# Remodelling a minibinder against an Imm50 family immunity protein

The binder covered an exposed strand edge and its neighbouring loops on an Imm50 family immunity protein from Enterobacterales, a surface mixing aromatic, aliphatic and charged side chains. All structures and outcomes here were computed, and none was tested experimentally.

Target sequence: MWFENAHGKEKIAYMFNNELSLSEIELDKFIFHDISRLTLGFNIKNLPSLTPEKWKKNKFNTLALTLTFTEVSTLKFDGQKIGFECTPVIDAIENNTRLIINNKNLNFLCIAKFMFIDSIVPYLDNRWSK

Starting binder, 87 residues: GKPKARLETLELFKNRDLMDDDGNIPLQVRVTVVSPEDEPIQVTLTVGKQKVRTPLELEPGKEREVDLIFPPDIEGLNVAVKITSLN

This is the structural model for those sequences.
């Protein structure tokens, strides 16, 4: 599981019974903080089968996922644009977390000591509503 | 002279609140700067081939933002921020 070592992984356990895929999600945000902290924003249109009951009061078709990496030791960023679908690869490397996104739009590598699941928020995105 | 101001954050994001009727979403670039002193500066932001210069008068420890919106069809994540002292 990509979130096994994330701070905030209990959000995925409680909200989605440990089911939240990073397959074909939209990357639409980078925030570079200082030298050693980075935030990425993703939009997930392939919803998990279980979602919190409190969200069912409003129509939604997308989850906005925000991840923050701290104590970044390696950062490679070579890109042409954002706002594209990708399948990020997140795995453990020694005592660190590694994030890789490689496609024609972006070559991205981040190695950081910590990964935080900052937020997971439902919203309605009209681009893929009927 | 050399500026004492520093870059706090650089944010690049597609601002969904500004989506047009065809579903095109502009790129927003937000630069946050701060100086330990009163300092007049110029922030030069380069995005692809576009360059924007913004003068700011900074106060000690007070964060200031340069917040710019680019057309949805802009390509190139070659983003550079240059801070120049105007003293």

The binder's first strand paired with target residues Asp28 to Asp34, while its loops reached the target near Gln80 and Arg127. Each design was made from, and compared with, the best one so far, the working design. Substitutions always belong to the binder, and their contact partners to the target.

## Design 1

In p.Leu12Arg/p.Leu77Asn, two leucines were replaced. Leu12 had paired with the target's Phe30 backbone and lain against Phe32, while Leu77 had nestled among target Phe77 and Gly79 to Ile82. Predicted affinity decreased sharply, and no reliable binding mode emerged. Polar groups probably suited this largely hydrophobic patch poorly, though either substitution could have been responsible.

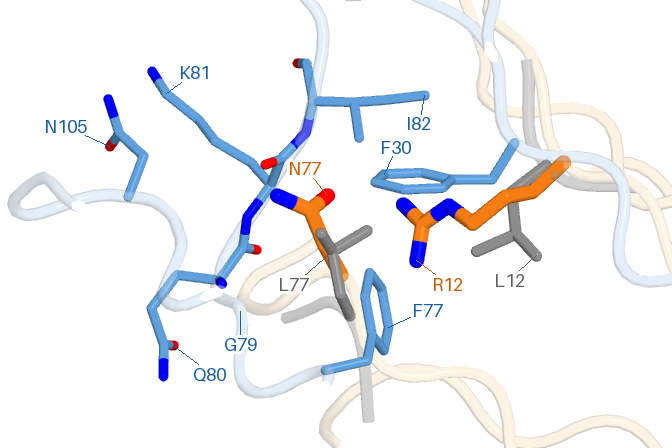
Substitutions p.Leu12Arg/p.Leu77Asn, overlaid on the earlier pose near target Phe30, Phe77 and Ile82, with old side chains gray, new ones orange and target residues blue. Each close-up shows one of several predicted models, with close polar atoms joined by dashes; the text follows the consensus of the predictions, so the two can differ.

## Design 2

Next, p.Leu27Phe/p.Gly76Val enlarged a second-strand leucine touching target Ile82 and a loop glycine hydrogen-bonded to the Gln80 backbone. This was a much poorer predicted binder, with no dependable pose. Valine may have resisted a backbone conformation open to glycine, or phenylalanine may have crowded the site.

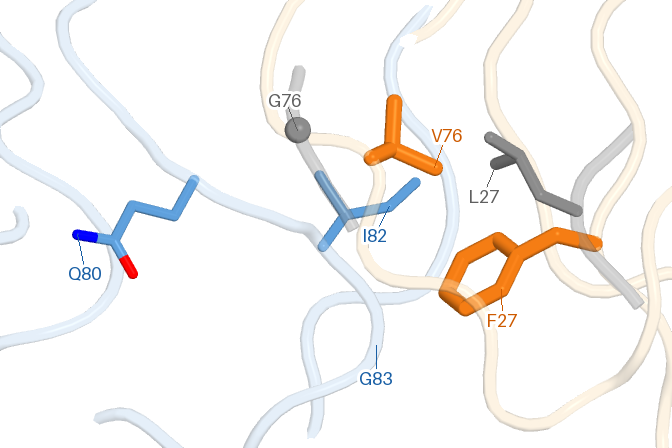
Substitutions p.Leu27Phe/p.Gly76Val near target Gln80, Ile82 and Gly83.

## Design 3

Both sites of p.Glu8Lys/p.Lys14Arg lay in the first strand. Glu8 had paired with target Asp34, bringing two negative charges close, and Lys14 had paired with Asp28 and touched Ile82 and Gly83. Predicted affinity increased, and this became the working design.

Both backbone pairings survived. Arg14 hydrogen-bonded to the Ile82 backbone, and the binder's Arg6 gained a salt bridge to Asp34. Relief of repulsion plausibly helped, although the substitutions were not separated.

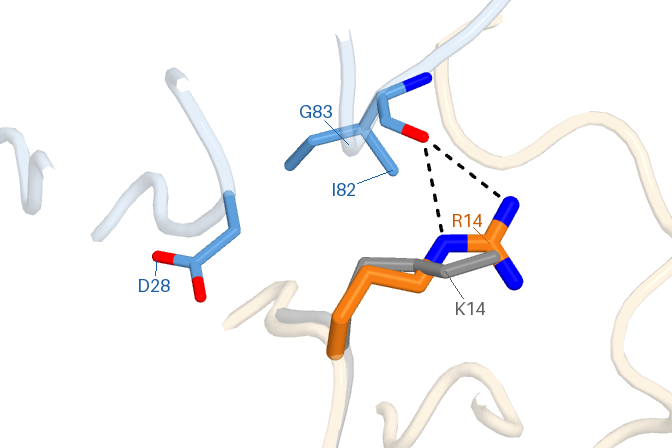
Substitution p.Lys14Arg beside target Asp28, Ile82 and Gly83.

## Design 4

The pair p.Arg16Lys/p.Met19Asp altered a loop where Arg16 had hydrogen-bonded to and rested on target Tyr123, and Met19 had lain along Arg127. It was predicted to destabilize the complex severely, leaving the pose uncertain. Aspartate might seem a natural partner for arginine, but it may have been too short to replace methionine's packing. Lysine's share was unknown.

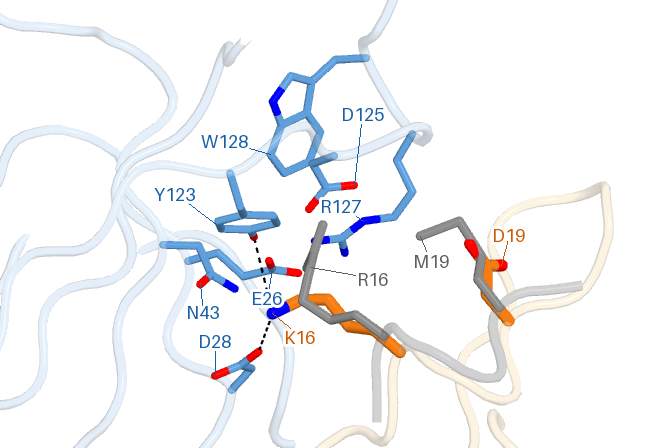
Substitutions p.Arg16Lys/p.Met19Asp near target Asp28, Tyr123, Asp125 and Arg127.

## Design 5

With p.Lys8Glu/p.Leu27Ala/p.Glu75His, the lysine paired with target Asp34 changed alongside two residues that only grazed Ile82 and Gln80, respectively. The result was expected to be a far weaker binder and could not be placed reliably. Repulsion from Asp34 presumably returned, but the starting binder had docked despite it, so the other substitutions probably contributed.

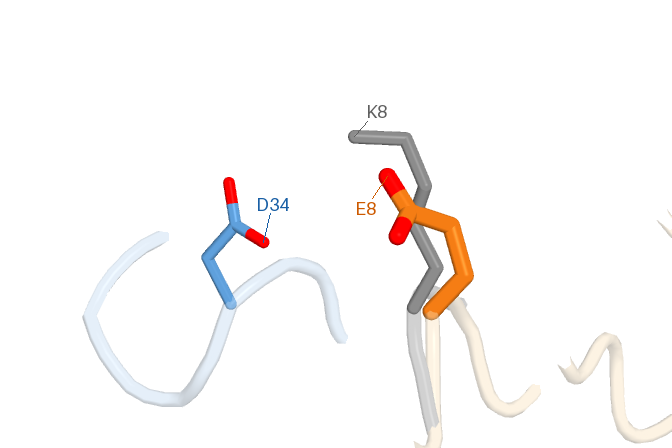
Substitution p.Lys8Glu next to target Asp34.

## Design 6

The substitutions p.Leu12Ile/p.Met19Gln/p.Glu75Asp affected contacts with target Phe30 and Phe32, with Arg127 and, marginally, with Gln80. Predicted affinity was essentially unchanged, so the working design stayed.

Ile12 kept its backbone pairing but lost Phe32, Gln19 still lay against Arg127, and Asp75 met Lys81. Broadly similar size or chemistry apparently sufficed in this combination.

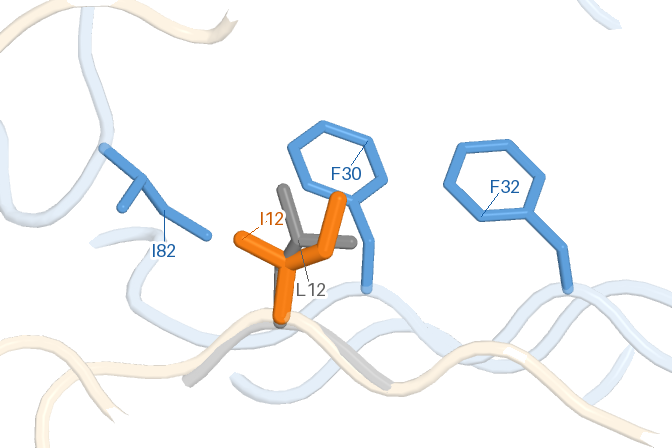
Substitution p.Leu12Ile among target Phe30, Phe32 and Ile82.

## Design 7

Two arginines were exchanged in p.Arg14Asn/p.Arg16Met, the first having engaged target Asp28 and Ile82, the second Tyr123. This was predicted to diminish binding greatly, and no convincing complex formed. Removing two positive charges near the acidic Asp28 was a plausible cause, as was asparagine's short reach.

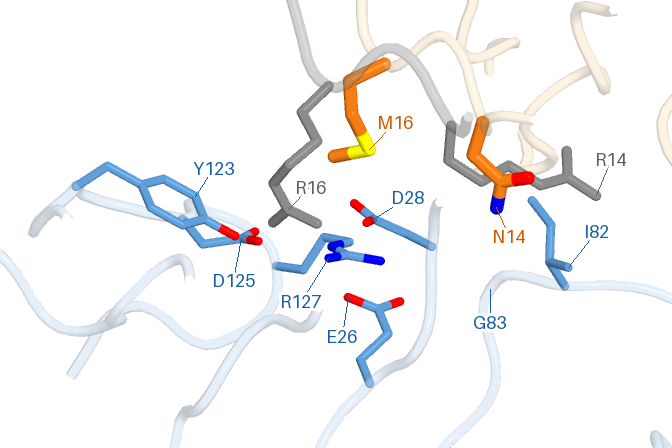
Substitutions p.Arg14Asn/p.Arg16Met near target Asp28, Ile82, Tyr123 and Asp125.

## Design 8

In p.Leu7Val/p.Ile74Phe, the first-strand leucine had merely brushed target Asp34, and the loop isoleucine had no consistent partner. The variant was a much better predicted binder and took over as the working design.

Val7 and Phe74 only skimmed Asp34 and Gln80. Elsewhere, binder Thr9 gained packing against Ile31 and Leu27 against Ile82, while Leu77 lost Ile82. These shifts hardly explained so large a gain; valine's preference for strands or phenylalanine's bulk may have steadied the binder itself.

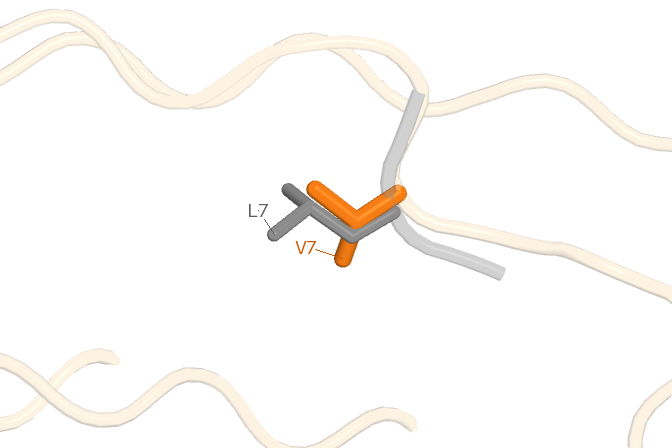
Substitution p.Leu7Val, with no target residue near enough to draw.

## Design 9

Then p.Lys8Val/p.Met19Gln replaced the residues facing target Asp34 and Arg127. Predicted affinity decreased steeply.

Val8 kept its backbone hydrogen bond, but Gln19 scarcely reached Arg127, and binder Leu77 lost its backbone bond to Gly79. Because Gln19 had been tolerated in design 6, suspicion fell on the loss of lysine near Asp34, although the background differed.

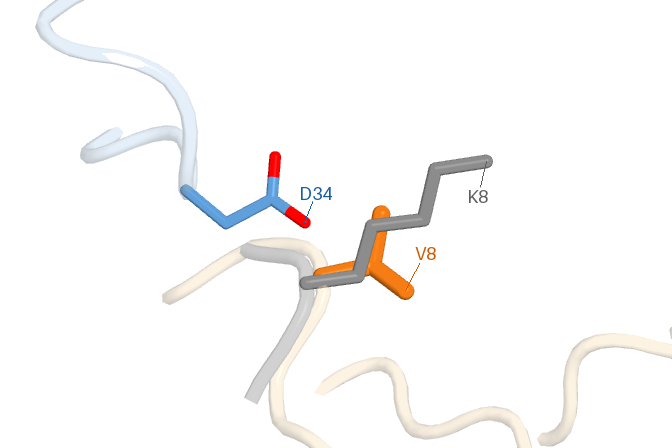
Substitution p.Lys8Val facing target Asp34.

## Design 10

The set p.Ile25Leu/p.Gln42Leu/p.Thr54Val combined a loop residue resting on target Arg127 with two strand residues lacking stable target contacts. Predicted binding hardly moved, and none was retained. Leu25 preserved the Arg127 contact, as might be expected of an isomer, and the others stayed off the interface.

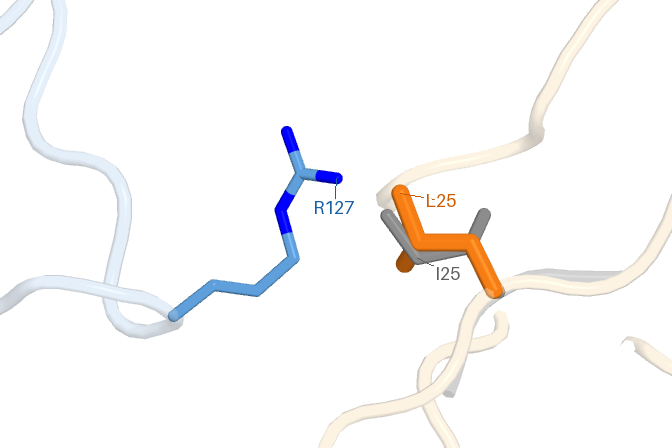
Substitution p.Ile25Leu against target Arg127.

## Design 11

In p.Leu12Val/p.Met19Tyr, the residue over target Phe32 shrank and the one along Arg127 became aromatic. The pair was predicted to destabilize the complex substantially.

Val12 still paired with Phe30 but touched Ile82 instead of Phe32, and Tyr19 left Arg127, just grazing Asn126. Binder Arg16 approached the like-charged Arg127, while Leu77 traded its Gly79 contacts for a backbone bond to Gln80. Ile12 had lost Phe32 without evident cost, so valine's smaller size or tyrosine's poor fit seemed likelier causes.

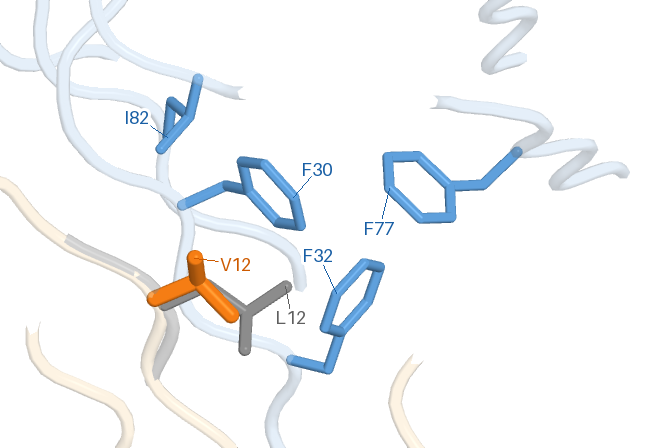
Substitution p.Leu12Val among target Phe30, Phe32, Phe77 and Ile82.

## Design 12

The trio p.Ile25Leu/p.Lys51Glu/p.Val79Ile revisited the Arg127 contact and changed two strand residues with no regular target partner. It was predicted to boost binding, and all three were carried forward.

Leu25 stayed on Arg127, and Glu51 and Ile79 remained clear of the target. Binder Glu75 settled against Gln80, while Arg14 lost packing on Ile82 and Arg16 a hydrogen bond to Asn43. The contacts offered no clear explanation, but Leu25's appearance in the neutral design 10 suggested an indirect effect of the other two.

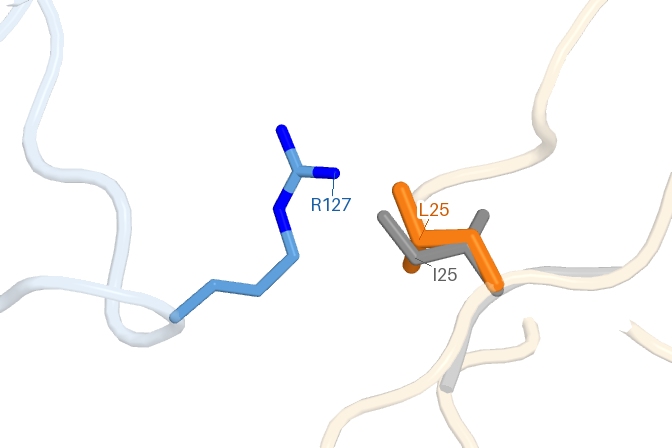
Substitution p.Ile25Leu alongside target Arg127.

## Design 13

With p.Arg14Lys/p.Phe70Leu, the arginine engaging target Asp28 and Ile82 changed together with a fifth-strand residue outside the interface. This was a comparable predicted binder and was not adopted.

Lys14 retained Asp28 and packed against Ile82 and Gly83 in place of arginine's hydrogen bond, while Leu70 made no lasting contact. Either long, basic side chain seemed acceptable at position 14.

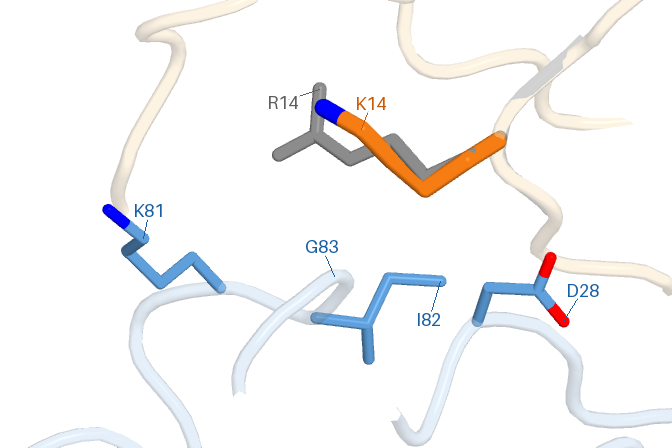
Substitution p.Arg14Lys near target Asp28, Lys81, Ile82 and Gly83.

## Design 14

The substitutions p.Lys8Asp/p.Gln42Leu involved the backbone partner of target Asp34 and a residue without steady contacts. The design was expected to be a much weaker binder.

Asp8 lost the pairing and only brushed Phe32 and His33, while Leu42 stayed clear. Binder Thr9 also lost His33, and Leu77 its packing on Gly79. Since design 10 had tolerated Leu42, aspartate was the likelier cause, being a poor strand former and repelled by Asp34.

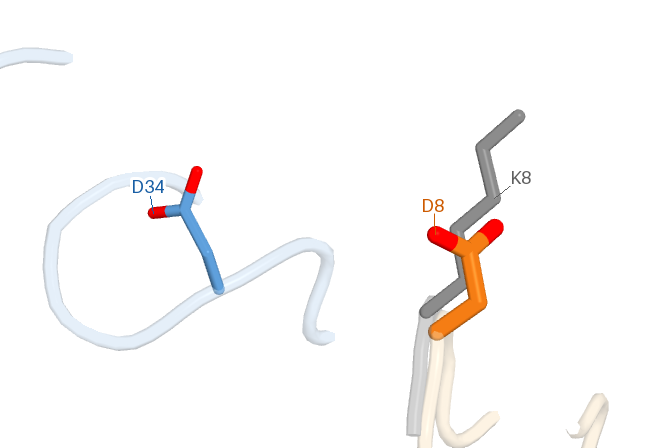
Substitution p.Lys8Asp by target Asp34.

## Design 15

In p.Glu11Asp/p.Glu75Val/p.Gly76Glu, Glu11 had lain on target Ile31, Glu75 had rested on Gln80, and Gly76 had hydrogen-bonded to Gln80 through its backbone. Predicted affinity decreased drastically, with no trustworthy pose. As in design 2, losing glycine may have distorted the loop, though the accompanying substitutions prevented a firm assignment.

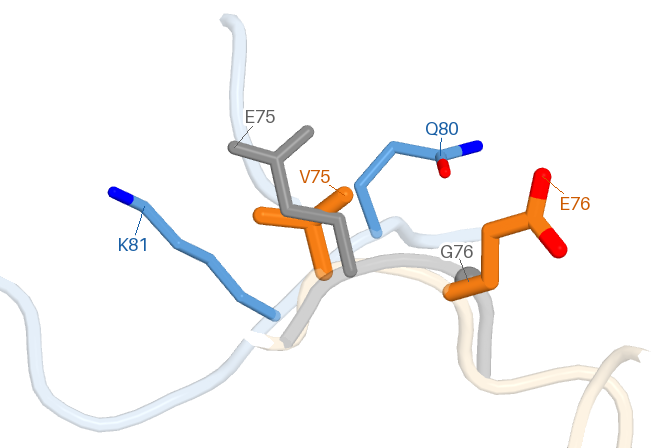
Substitutions p.Glu75Val/p.Gly76Glu, superposed on the earlier pose beside target Gln80 and Lys81.

## Design 16

For p.Val7His/p.Arg16Met, Val7 had skimmed target Asp34, while Arg16 had packed on Tyr123 and formed a salt bridge with Asp125, close to Arg127. Predicted binding stayed level, and the working design stood.

His7 made no persistent contact, and Met16 only grazed those three partners. Losing attraction and repulsion together may have balanced out. In hindsight, this pointed to Asn14 in design 7 and hinted that Phe74 mattered more than Val7 in design 8.

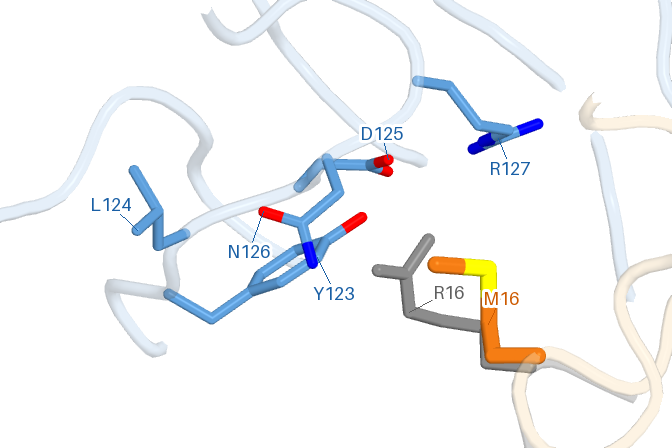
Substitution p.Arg16Met near target residues Tyr123 to Arg127.

## What the predictions favored

Design 12 was the best overall, a far better predicted binder than the start, with a confidently modelled interface. It carried p.Leu7Val/p.Glu8Lys/p.Lys14Arg/p.Ile25Leu/p.Lys51Glu/p.Ile74Phe/p.Val79Ile.

Final sequence: GKPKARVKTLELFRNRDLMDDDGNLPLQVRVTVVSPEDEPIQVTLTVGKQEVRTPLELEPGKEREVDLIFPPDFEGLNIAVKITSLN

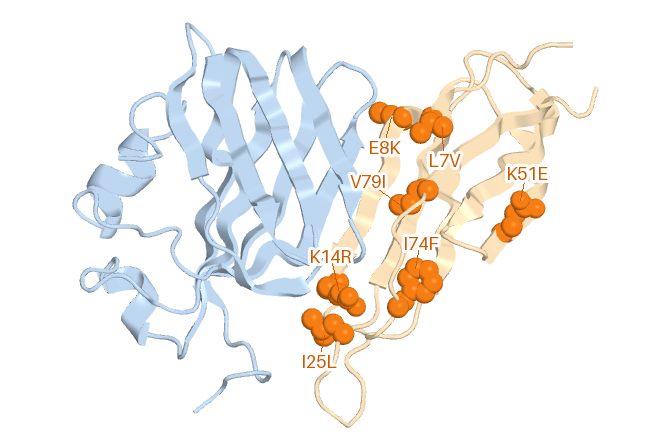
The final complex, with the target pale blue, the binder pale orange and side chains differing from the start as orange spheres.

The predictions favored a strand pairing binder positions 8, 10, 12 and 14 with target Asp34, Phe32, Phe30 and Asp28. Its centre suited leucine-sized hydrophobic side chains, and its ends suited basic ones: Arg6 and Lys8 by Asp34, and arginine or lysine at 14. A second anchor used binder Gly76 and Leu77 against the target's Gly79 to Lys81 segment, with Leu27 on Ile82. Target Arg127 was best served by Met19 and leucine or isoleucine at 25, whereas positions 7 and 16 appeared more permissive.

The substitutions to avoid, all judged in combinations, were acids or valine at 8, arginine or valine at 12, asparagine at 14 or 77, aspartate or tyrosine at 19, large size changes at 27, and replacement of Gly76.